# Mutating a minibinder against a DUF5615 domain-containing protein

The target is a bacterial DUF5615 domain-containing protein.

Target sequence: MSFLADESCDFSVIHALRSVGYPVKAVAEIYPSLPDEMVLELAVAENRLLITEDKDFGEWVFAHQHAMMGVLLIRYPASMRASMVAAVIDLIEGHATELDSSFTVLEPGRARIRKKFKD

Starting binder sequence: PPTIRFDIEGETVTVTGEPSDRLFLDAMRALAARYRRDPRFPEETYRVLLARFFELLGDYRAAERRRRQ

Co-folded model of the target and the binder:
């Protein structure tokens, strides 16, 4: 499983995922200010799960994708970064197949996974 | 004017103009439209063409960064 982190995603999440061996591409490192449409197509092109902290962008991507790709929307207060990072790792290790084509909202103590139905 | 071309496995997408973020957005839209227009267009070919597109975009942005120094 590989990931694409948009510019809203905290780098601590990216670092943690890379540290346990997951391939993560960070838009801020490679394509700063990449237009939203290109971020969507990059995730599709490389079959990556999008990780974002931007609710509006995450929902827009999931609604506008051309293929079944997953979105992980992280909704944590800034004061809970360590808990957030731990929760992201636990979620991915425990639910990988469920995340692959789903819209997932991760918040303190809770993960909500919604599947996109095929046409 | 300069032209962006993608030539992989006999598939070609061409957009003409000066290199810019806007030109690359237009090129990506043309590639996506080509893929959508033909339901027999293989998804793997589309992914290969997109990968080449992002390689070219990366090269363009690196060159722009050097020029601004």
């Amino acid at each position: 499983m590989s990931f694409l982190a948009d510019e809203s995603c905290d780098f601590s999440v990216i670092h943690a995922l890379r540290s346990v061996g997951y391939p993560v591409k960070a838009v801020a490192e490679i394509y700063p200010s990449l237009p939203d449409e290109m971020v969507l197509e990059l995730a599709v092109a490389e079959n990556r799960l999008l990780i974002t902290e931007d609710k509006d962008f995450g929902e827009w991507v999931f609604a506008h994708q051309h293929a079944m790709m997953g979105v992980l929307l992280i909704r944590y207060p800034a004061s809970m970064r360590a808990s957030m990072v731990a929760a992201v790792i636990d979620l991915i290790e425990g639910h990988a197949t469920e995340l692959d084509s789903s819209f997932t909202v991760l918040e303190p103590g809770r993960a909500r996974i919604r599947k996109k139905f095929k046409d | 004017p300069p032209t962006i071309r993608f030539d992989i496995e006999g598939e070609t997408v061409t957009v003409t103009g000066e290199p810019s973020d806007r030109l690359f957005l237009d090129a990506m839209r043309a590639l996506a439209a080509r893929y959508r227009r033909d339901p027999r267009f293989p998804e793997e070919t589309y992914r290969v063409l997109l990968a080449r597109f992002f390689e070219l975009l990366g090269d363009y942005r690196a060159a722009e960064r050097r020029r601004r120094q």

All structures and binding effects here are computed predictions, with no experimental measurement behind them.

## Step 1: Met28 to His

Met28, in the binder's first helix, lies against target Glu37, Met38 and Glu41. Set against the parent sequence, here the starting design, the His variant is predicted to bind less well and is dropped. It cannot be placed reliably on the target. A polar ring may suit the spot beside target Met38 less than a nonpolar chain does.

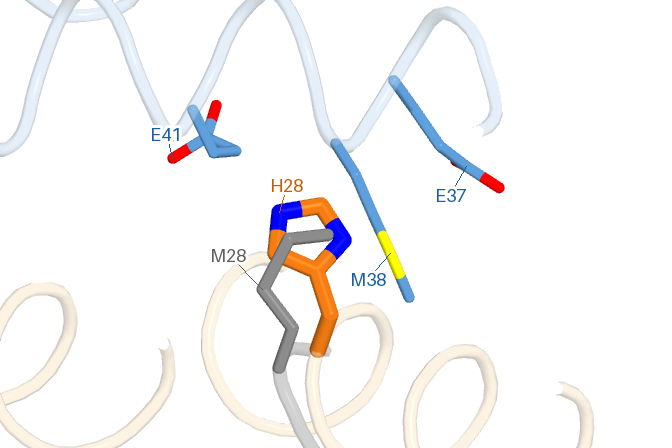
Met28 to His near target Glu37, Met38 and Glu41, with the old side chain gray, the new one orange and target residues blue. Dashes in these pictures mark polar contacts in a single prediction; the text follows the consensus of the predictions, so the two can differ.

## Step 2: Tyr46 to His, Phe54 to Leu

In the binder's second helix, Tyr46 hydrogen bonds to target Glu41. Phe54 makes a backbone hydrogen bond with target Tyr31 and rests against Tyr31, Met38, Glu41 and Leu42. The variant shows much poorer predicted binding and is discarded. Its position is uncertain. His may fall short of the glutamate, and Leu may underfill the hydrophobic patch, but the effects cannot be separated.

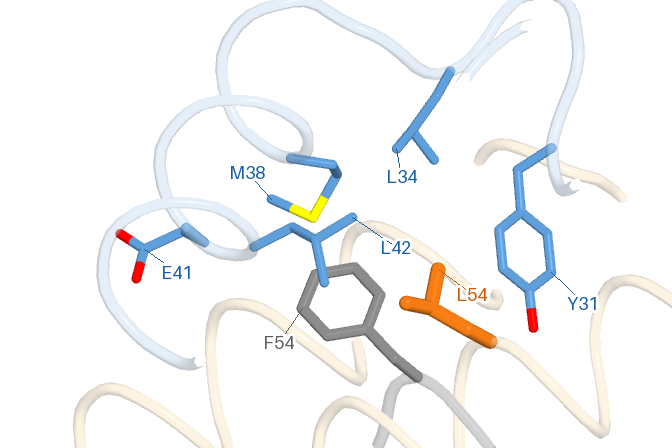
Phe54 to Leu, with target Tyr31, Leu34, Met38, Glu41 and Leu42.

## Step 3: Phe54 to Tyr, Arg65 to Gln

Binder Phe54 now gains a hydroxyl at that same patch, while Arg65, farther along the second helix, has no stable target contact to lose. The variant's affinity is estimated to be lower than that of the parent sequence, which stays. No dependable binding mode emerges. Burying a hydroxyl among nonpolar groups could be costly, though Gln65 may also contribute.

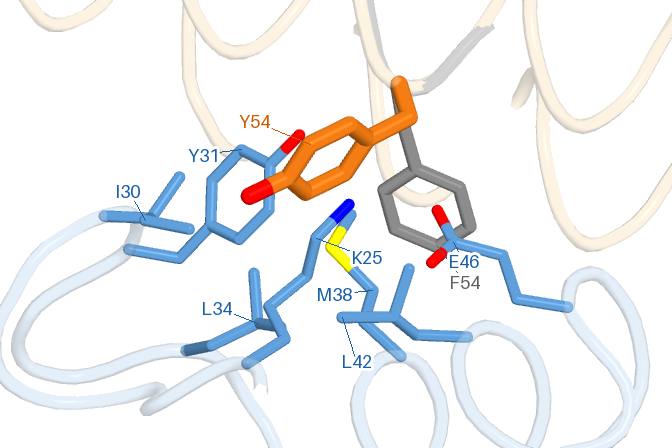
Phe54 to Tyr overlaid on the earlier design's pose, with target residues including Tyr31, Met38 and Leu42.

## Step 4: Arg29 to Lys, Arg61 to Tyr

Binder Arg29, in the first helix, forms a salt bridge with target Glu37. Arg61, in the second, hydrogen bonds to the backbone of target Pro32. Predicted binding puts the variant about level with the parent sequence, which is retained. Lys29 only grazes Glu37, while Tyr61 lies against target Tyr31 and Pro32. New ring packing may offset the lost polar bonds.

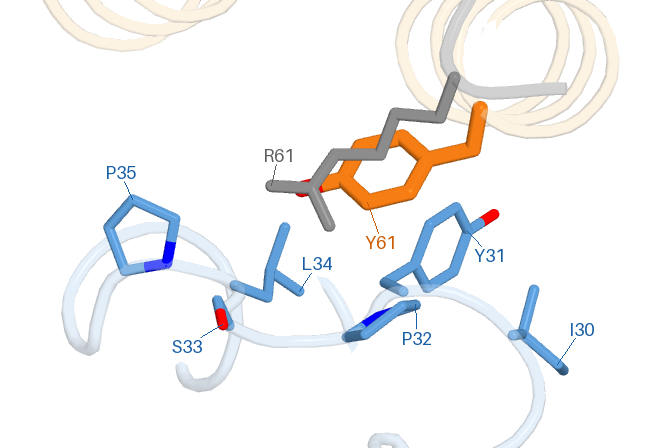
Arg61 to Tyr, with the target stretch from Ile30 to Pro35.

## Step 5: Arg47 to Leu, Leu57 to Thr

In the binder's second helix, Arg47 touches target Asn47 and Leu57 touches target Tyr31. In the model, these mutations appear to impair binding severely, and neither is kept. The placement is unreliable. Leu cannot hydrogen bond through its side chain, and Thr offers less nonpolar surface and favors helices less, so either could be responsible.

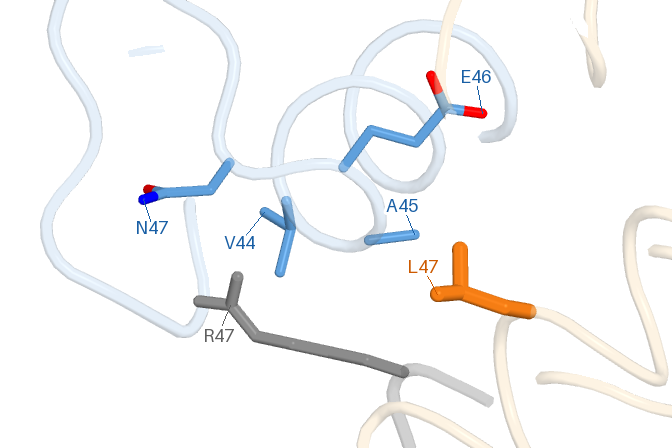
Arg47 to Leu overlaid on the earlier design's pose, with target Val44, Ala45, Glu46 and Asn47.

## Step 6: Ala32 to Arg

Ala32, in the binder's first helix, makes no consistent contact with the target. Compared with the parent sequence, the Arg variant has superior predicted binding and takes its place. Arg32 forms salt bridges with target Glu37 and Glu41 and leans against His66. Its long, positive side chain probably succeeds by reaching an acidic pair that Ala leaves untouched.

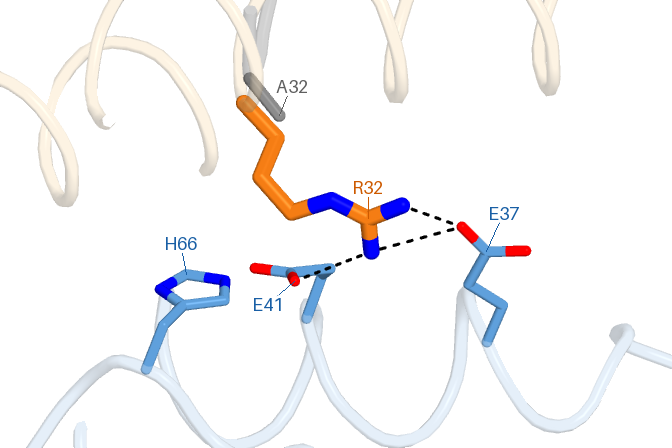
Ala32 to Arg, with target Glu37, Glu41 and His66.

## Step 7: Arg32 to Thr, Gly58 to Phe

Binder Arg32 holds those salt bridges, while Gly58, in the second helix, only brushes target Tyr31. The variant shows poorer predicted binding and is set aside. Thr32 keeps only the contact with target His66. Phe58 meets target Tyr31 and Leu42 and makes a backbone hydrogen bond to Tyr31, but binder Phe54 and Arg61 lose their hydrogen bonds. The added packing apparently cannot repay the polar losses.

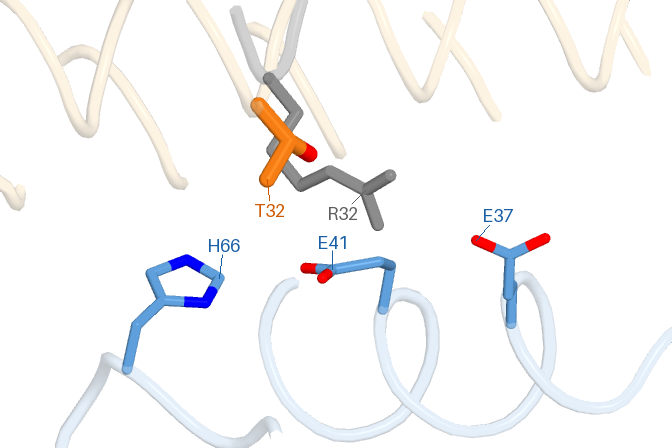
Arg32 to Thr, with target Glu37, Glu41 and His66.

## Step 8: Glu43 to Leu, Leu50 to Phe

In the binder's second helix, Glu43 skims target Ala67 and Met68, and Leu50 sits against target Glu41, Val44 and Ala45. Estimated affinity falls below that of the parent sequence, so the pair is dropped. Leu43 finds no lasting partner, and Phe50 loses Val44. Binder Phe54 and Leu57 also lose contact with target Ala45 and Tyr31, respectively, hinting that the larger ring shifts the helix.

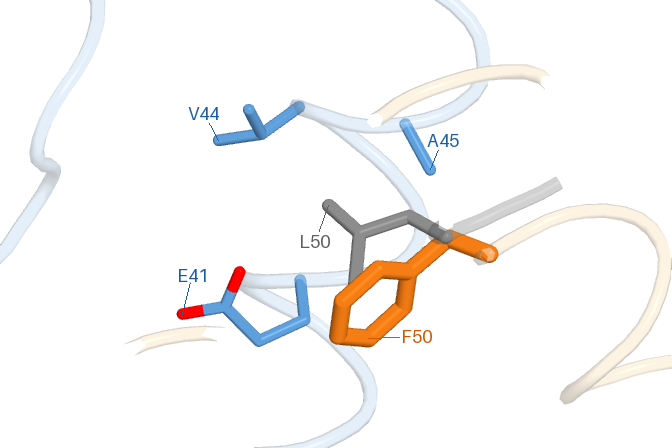
Leu50 to Phe, with target Glu41, Val44 and Ala45.

## Step 9: Glu9 to Arg, Glu43 to Leu

Binder Glu9 lies in a loop without regular target contact, and Glu43 is again just within reach of target Ala67 and Met68. The prediction places this variant above the parent sequence, and both mutations are carried forward. Leu43 settles against Ala67, binder Arg36 gains a hydrogen bond to the backbone of target His64, and Arg9 stays clear of the interface. Nonpolar contact may help, as may removing negative charge opposite an acidic surface, but neither mutation is tested alone.

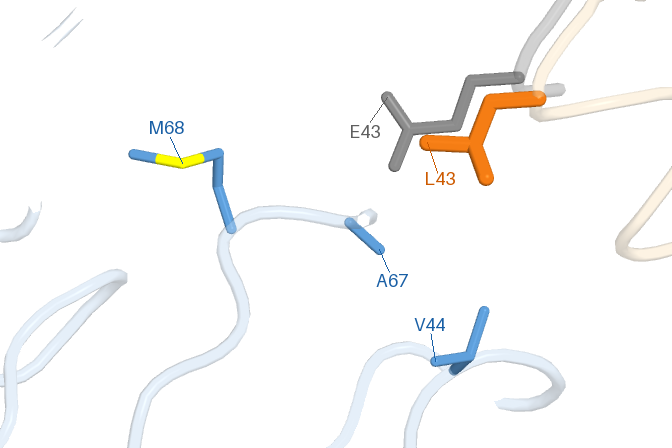
Glu43 to Leu, with target Val44, Ala67 and Met68.

## Step 10: Arg61 to Trp

Binder Arg61 donates a hydrogen bond to the backbone of target Pro32. Trp here appears to weaken modelled binding and is rejected. It spreads over target Tyr31, Pro32 and Leu34, but that hydrogen bond disappears, as does the one from binder Arg36 to target His64. Binder Phe53 and Phe54 also leave target Met38. Since Tyr seemed tolerable in step 4, Trp's extra bulk may be disturbing the central packing.

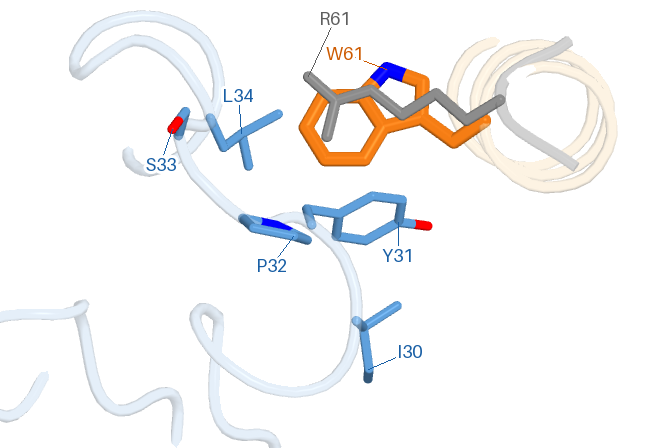
Arg61 to Trp, with the target stretch from Ile30 to Leu34.

## Step 11: Arg32 to Pro, Tyr46 to Arg

Binder Arg32 pairs with target Glu37 and Glu41, while Tyr46 hydrogen bonds to Glu41 and touches target Val44 and His66. Against the parent sequence, the variant's predicted binding is far inferior, and it goes no further. The model gives no trustworthy arrangement. Pro removes the charge and probably distorts the first helix, while Arg46 may be a poor substitute for the ring.

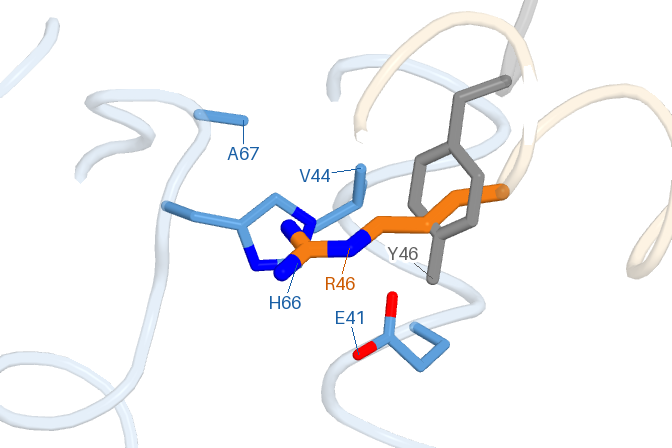
Tyr46 to Arg overlaid on the earlier design's pose, with target Glu41, Val44, His66 and Ala67.

## Step 12: Arg32 to Ser, Leu57 to Val

These mutations replace binder Arg32, the partner of target Glu37 and Glu41, and Leu57, which rests on target Tyr31. The variant shows much poorer computed binding and is discarded. Ser32 hardly reaches Glu41, and binder Leu43 loses target Ala67. Val57 keeps Tyr31 and adds target Met38. The missing salt bridges are thus the likelier cause, though Val also favors helices less than Leu.

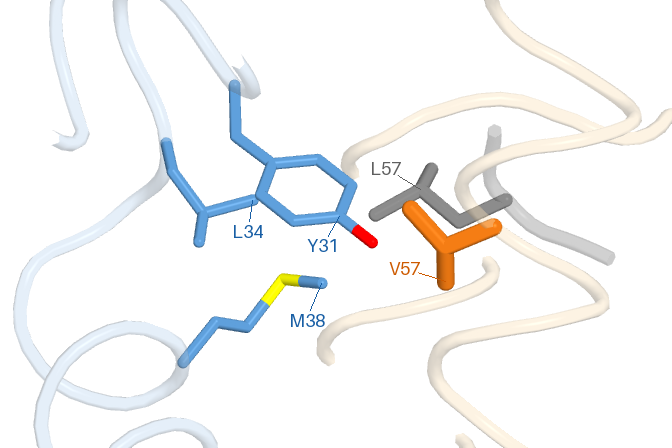
Leu57 to Val, with target Tyr31, Leu34 and Met38.

## Step 13: Leu50 to Phe

Binder Leu50, lying against target Glu41, Val44 and Ala45, is now mutated alone. Affinity is estimated to be far below that of the parent sequence, so Leu stays. Phe50 makes only glancing contact with Glu41 and Ala45, and binder Arg36 loses its hydrogen bond to target His64. The rigid ring seems to fit this surface badly, which could also account for step 8.

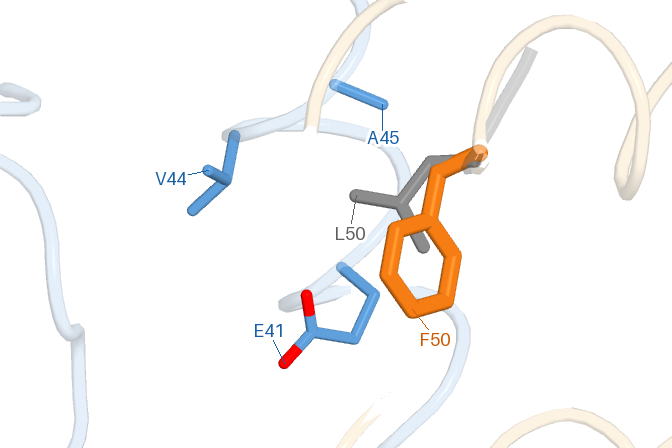
Leu50 to Phe, with target Glu41, Val44 and Ala45.

## Step 14: Met28 to Val, Ala51 to Arg

Binder Met28 contacts target Glu37, Met38 and Glu41, and Ala51, in the second helix, only just meets target Ala45. Predicted binding ranks the variant above the parent sequence, which it replaces. Val28 keeps Met38 and Glu41, and Arg51 hydrogen bonds to the backbone of Ala45. Binder Arg32 gives up its bridge to Glu37 and takes over the bond to the target His64 backbone from Arg36. The gain could come from the new hydrogen bond, a more compact fit at position 28, or both.

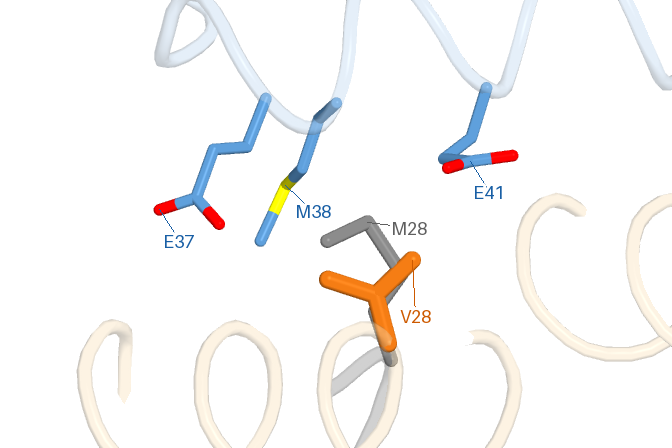
Met28 to Val, with target Glu37, Met38 and Glu41.

## Step 15: Tyr35 to Phe, Arg36 to Leu

In the binder's first helix, Tyr35 and Arg36 both touch target His66, and Arg36 also hydrogen bonds to it. The mutations appear to have little effect on predicted binding and are not adopted. Leu36 still touches His66, while Phe35 shifts to target Met68. Binder Leu43, Tyr46 and Arg47 also pick up Met68, with Leu43 leaving target Ala67. These contacts may balance the losses.

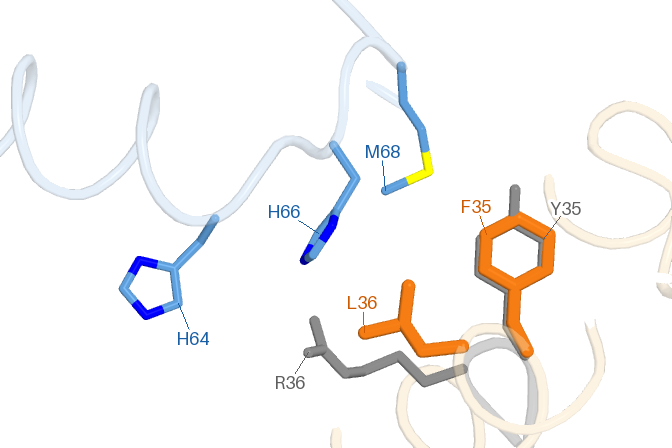
Tyr35 to Phe and Arg36 to Leu, with target His64, His66 and Met68.

## Step 16: Tyr35 to Ala, Leu50 to Phe

Binder Tyr35 lies against target His66, and Leu50 against target Glu41, Val44 and Ala45. Set beside the parent sequence, the variant is predicted to bind far worse and is dropped. Its location on the target is unresolved. Phe50 alone was very unfavorable in step 13, so this says little about Ala35.

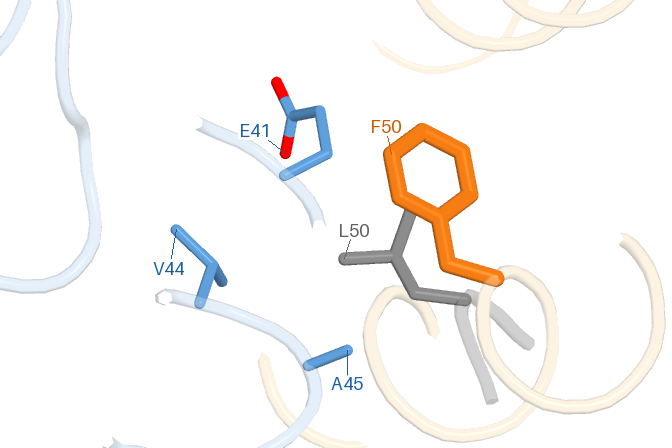
Leu50 to Phe overlaid on the earlier design's pose, with target Glu41, Val44 and Ala45.

## Step 17: Tyr35 to His

Binder Tyr35, the neighbor of target His66, is now changed alone. The His variant shows poorer predicted binding, so Tyr remains. His35 still touches His66, and binder Tyr46 gains contact with it too, so the contacts do not explain the decline. A larger, less polar ring may be preferred, consistent with Phe being tolerated in step 15.

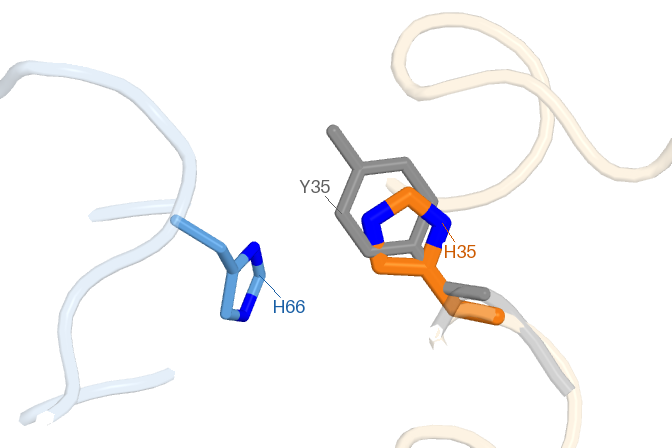
Tyr35 to His, with target His66.

## Step 18: Val28 to Ile, Arg36 to Leu

Binder Val28 sits against target Met38 and Glu41, while Arg36 touches and hydrogen bonds to target His66. Estimated affinity is close to that of the parent sequence, which is kept. Ile28 and Leu36 preserve the packing, without the hydrogen bond. As in step 15, that bond seems dispensable, and position 28 appears to have room for a slightly larger nonpolar group.

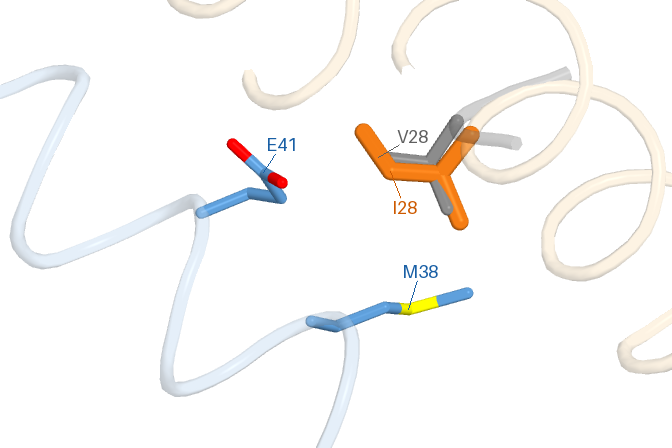
Val28 to Ile, with target Met38 and Glu41.

## Step 19: Arg47 to Glu, Leu50 to Met

Binder Arg47 lies along target Val44, Ala45 and Asn47, hydrogen bonding to Asn47 and the Val44 backbone. Leu50 touches target Glu41, Val44 and Ala45. The prediction places the variant far below the parent sequence, and it is rejected. No reliable complex is obtained. Glu cannot donate those hydrogen bonds and brings negative charge toward an acidic helix, while Met may fit less snugly than Leu. Their shares are unknown.

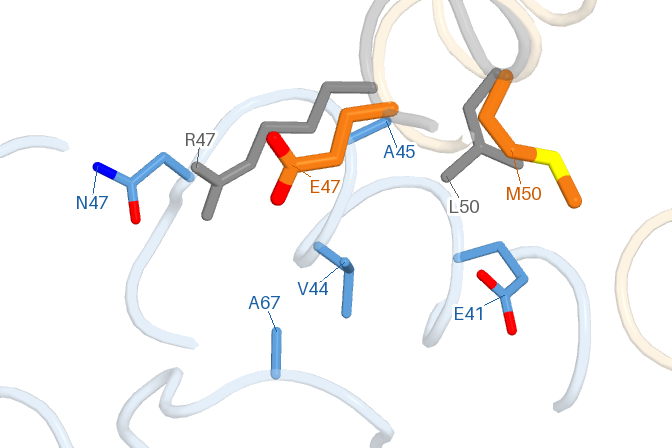
Arg47 to Glu and Leu50 to Met, with target Glu41, Val44, Ala45, Asn47 and Ala67.

## The final design

The best design is the one from step 14, carrying Glu9 to Arg, Met28 to Val, Ala32 to Arg, Glu43 to Leu and Ala51 to Arg. It is predicted to bind far better than the starting design, and its interface is modelled with confidence.

Final binder sequence: PPTIRFDIRGETVTVTGEPSDRLFLDAVRALRARYRRDPRFPLETYRVLLRRFFELLGDYRAAERRRRQ

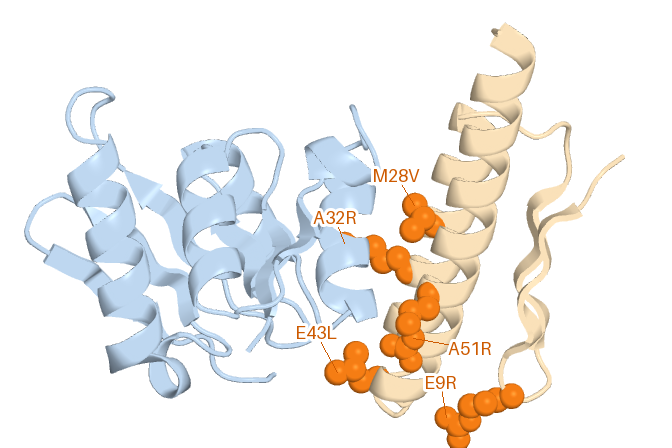
The final complex, with the target pale blue, the binder pale orange and side chains that differ from the start as orange spheres.

## What this target wants from a binder

The predictions favor a nonpolar center of closely matched size. Binder Phe54 covers target Tyr31, Met38, Leu42 and Ala45, supported by Leu25, Phe53 and a compact Val or Ile at position 28 against Met38, and by Leu57 against Tyr31. Binder Leu50 suits the surface at target Val44 and Ala45.

Around this center, they favor positive charge and hydrogen bond donors. The clearest case is binder Arg32, which reaches target Glu41, His64 and His66. Binder Arg29 pairs with target Glu37, Tyr46 bonds to target Glu41, and Arg47, Arg51 and Arg61 bond to the target backbone. Near target His66 and Ala67, the binder does well with Tyr or Phe at position 35, Arg or Leu at 36, and Leu at 43.

The predictions disfavor Phe at binder position 50, Trp at 61, and His at 28 or 35. Every variant replacing binder Arg32, Tyr46, Arg47, Phe54 or Leu57 also fares worse, although always with a second mutation present. New contacts at the edge are best avoided when they come at the expense of the central packing or the Arg32 salt bridge.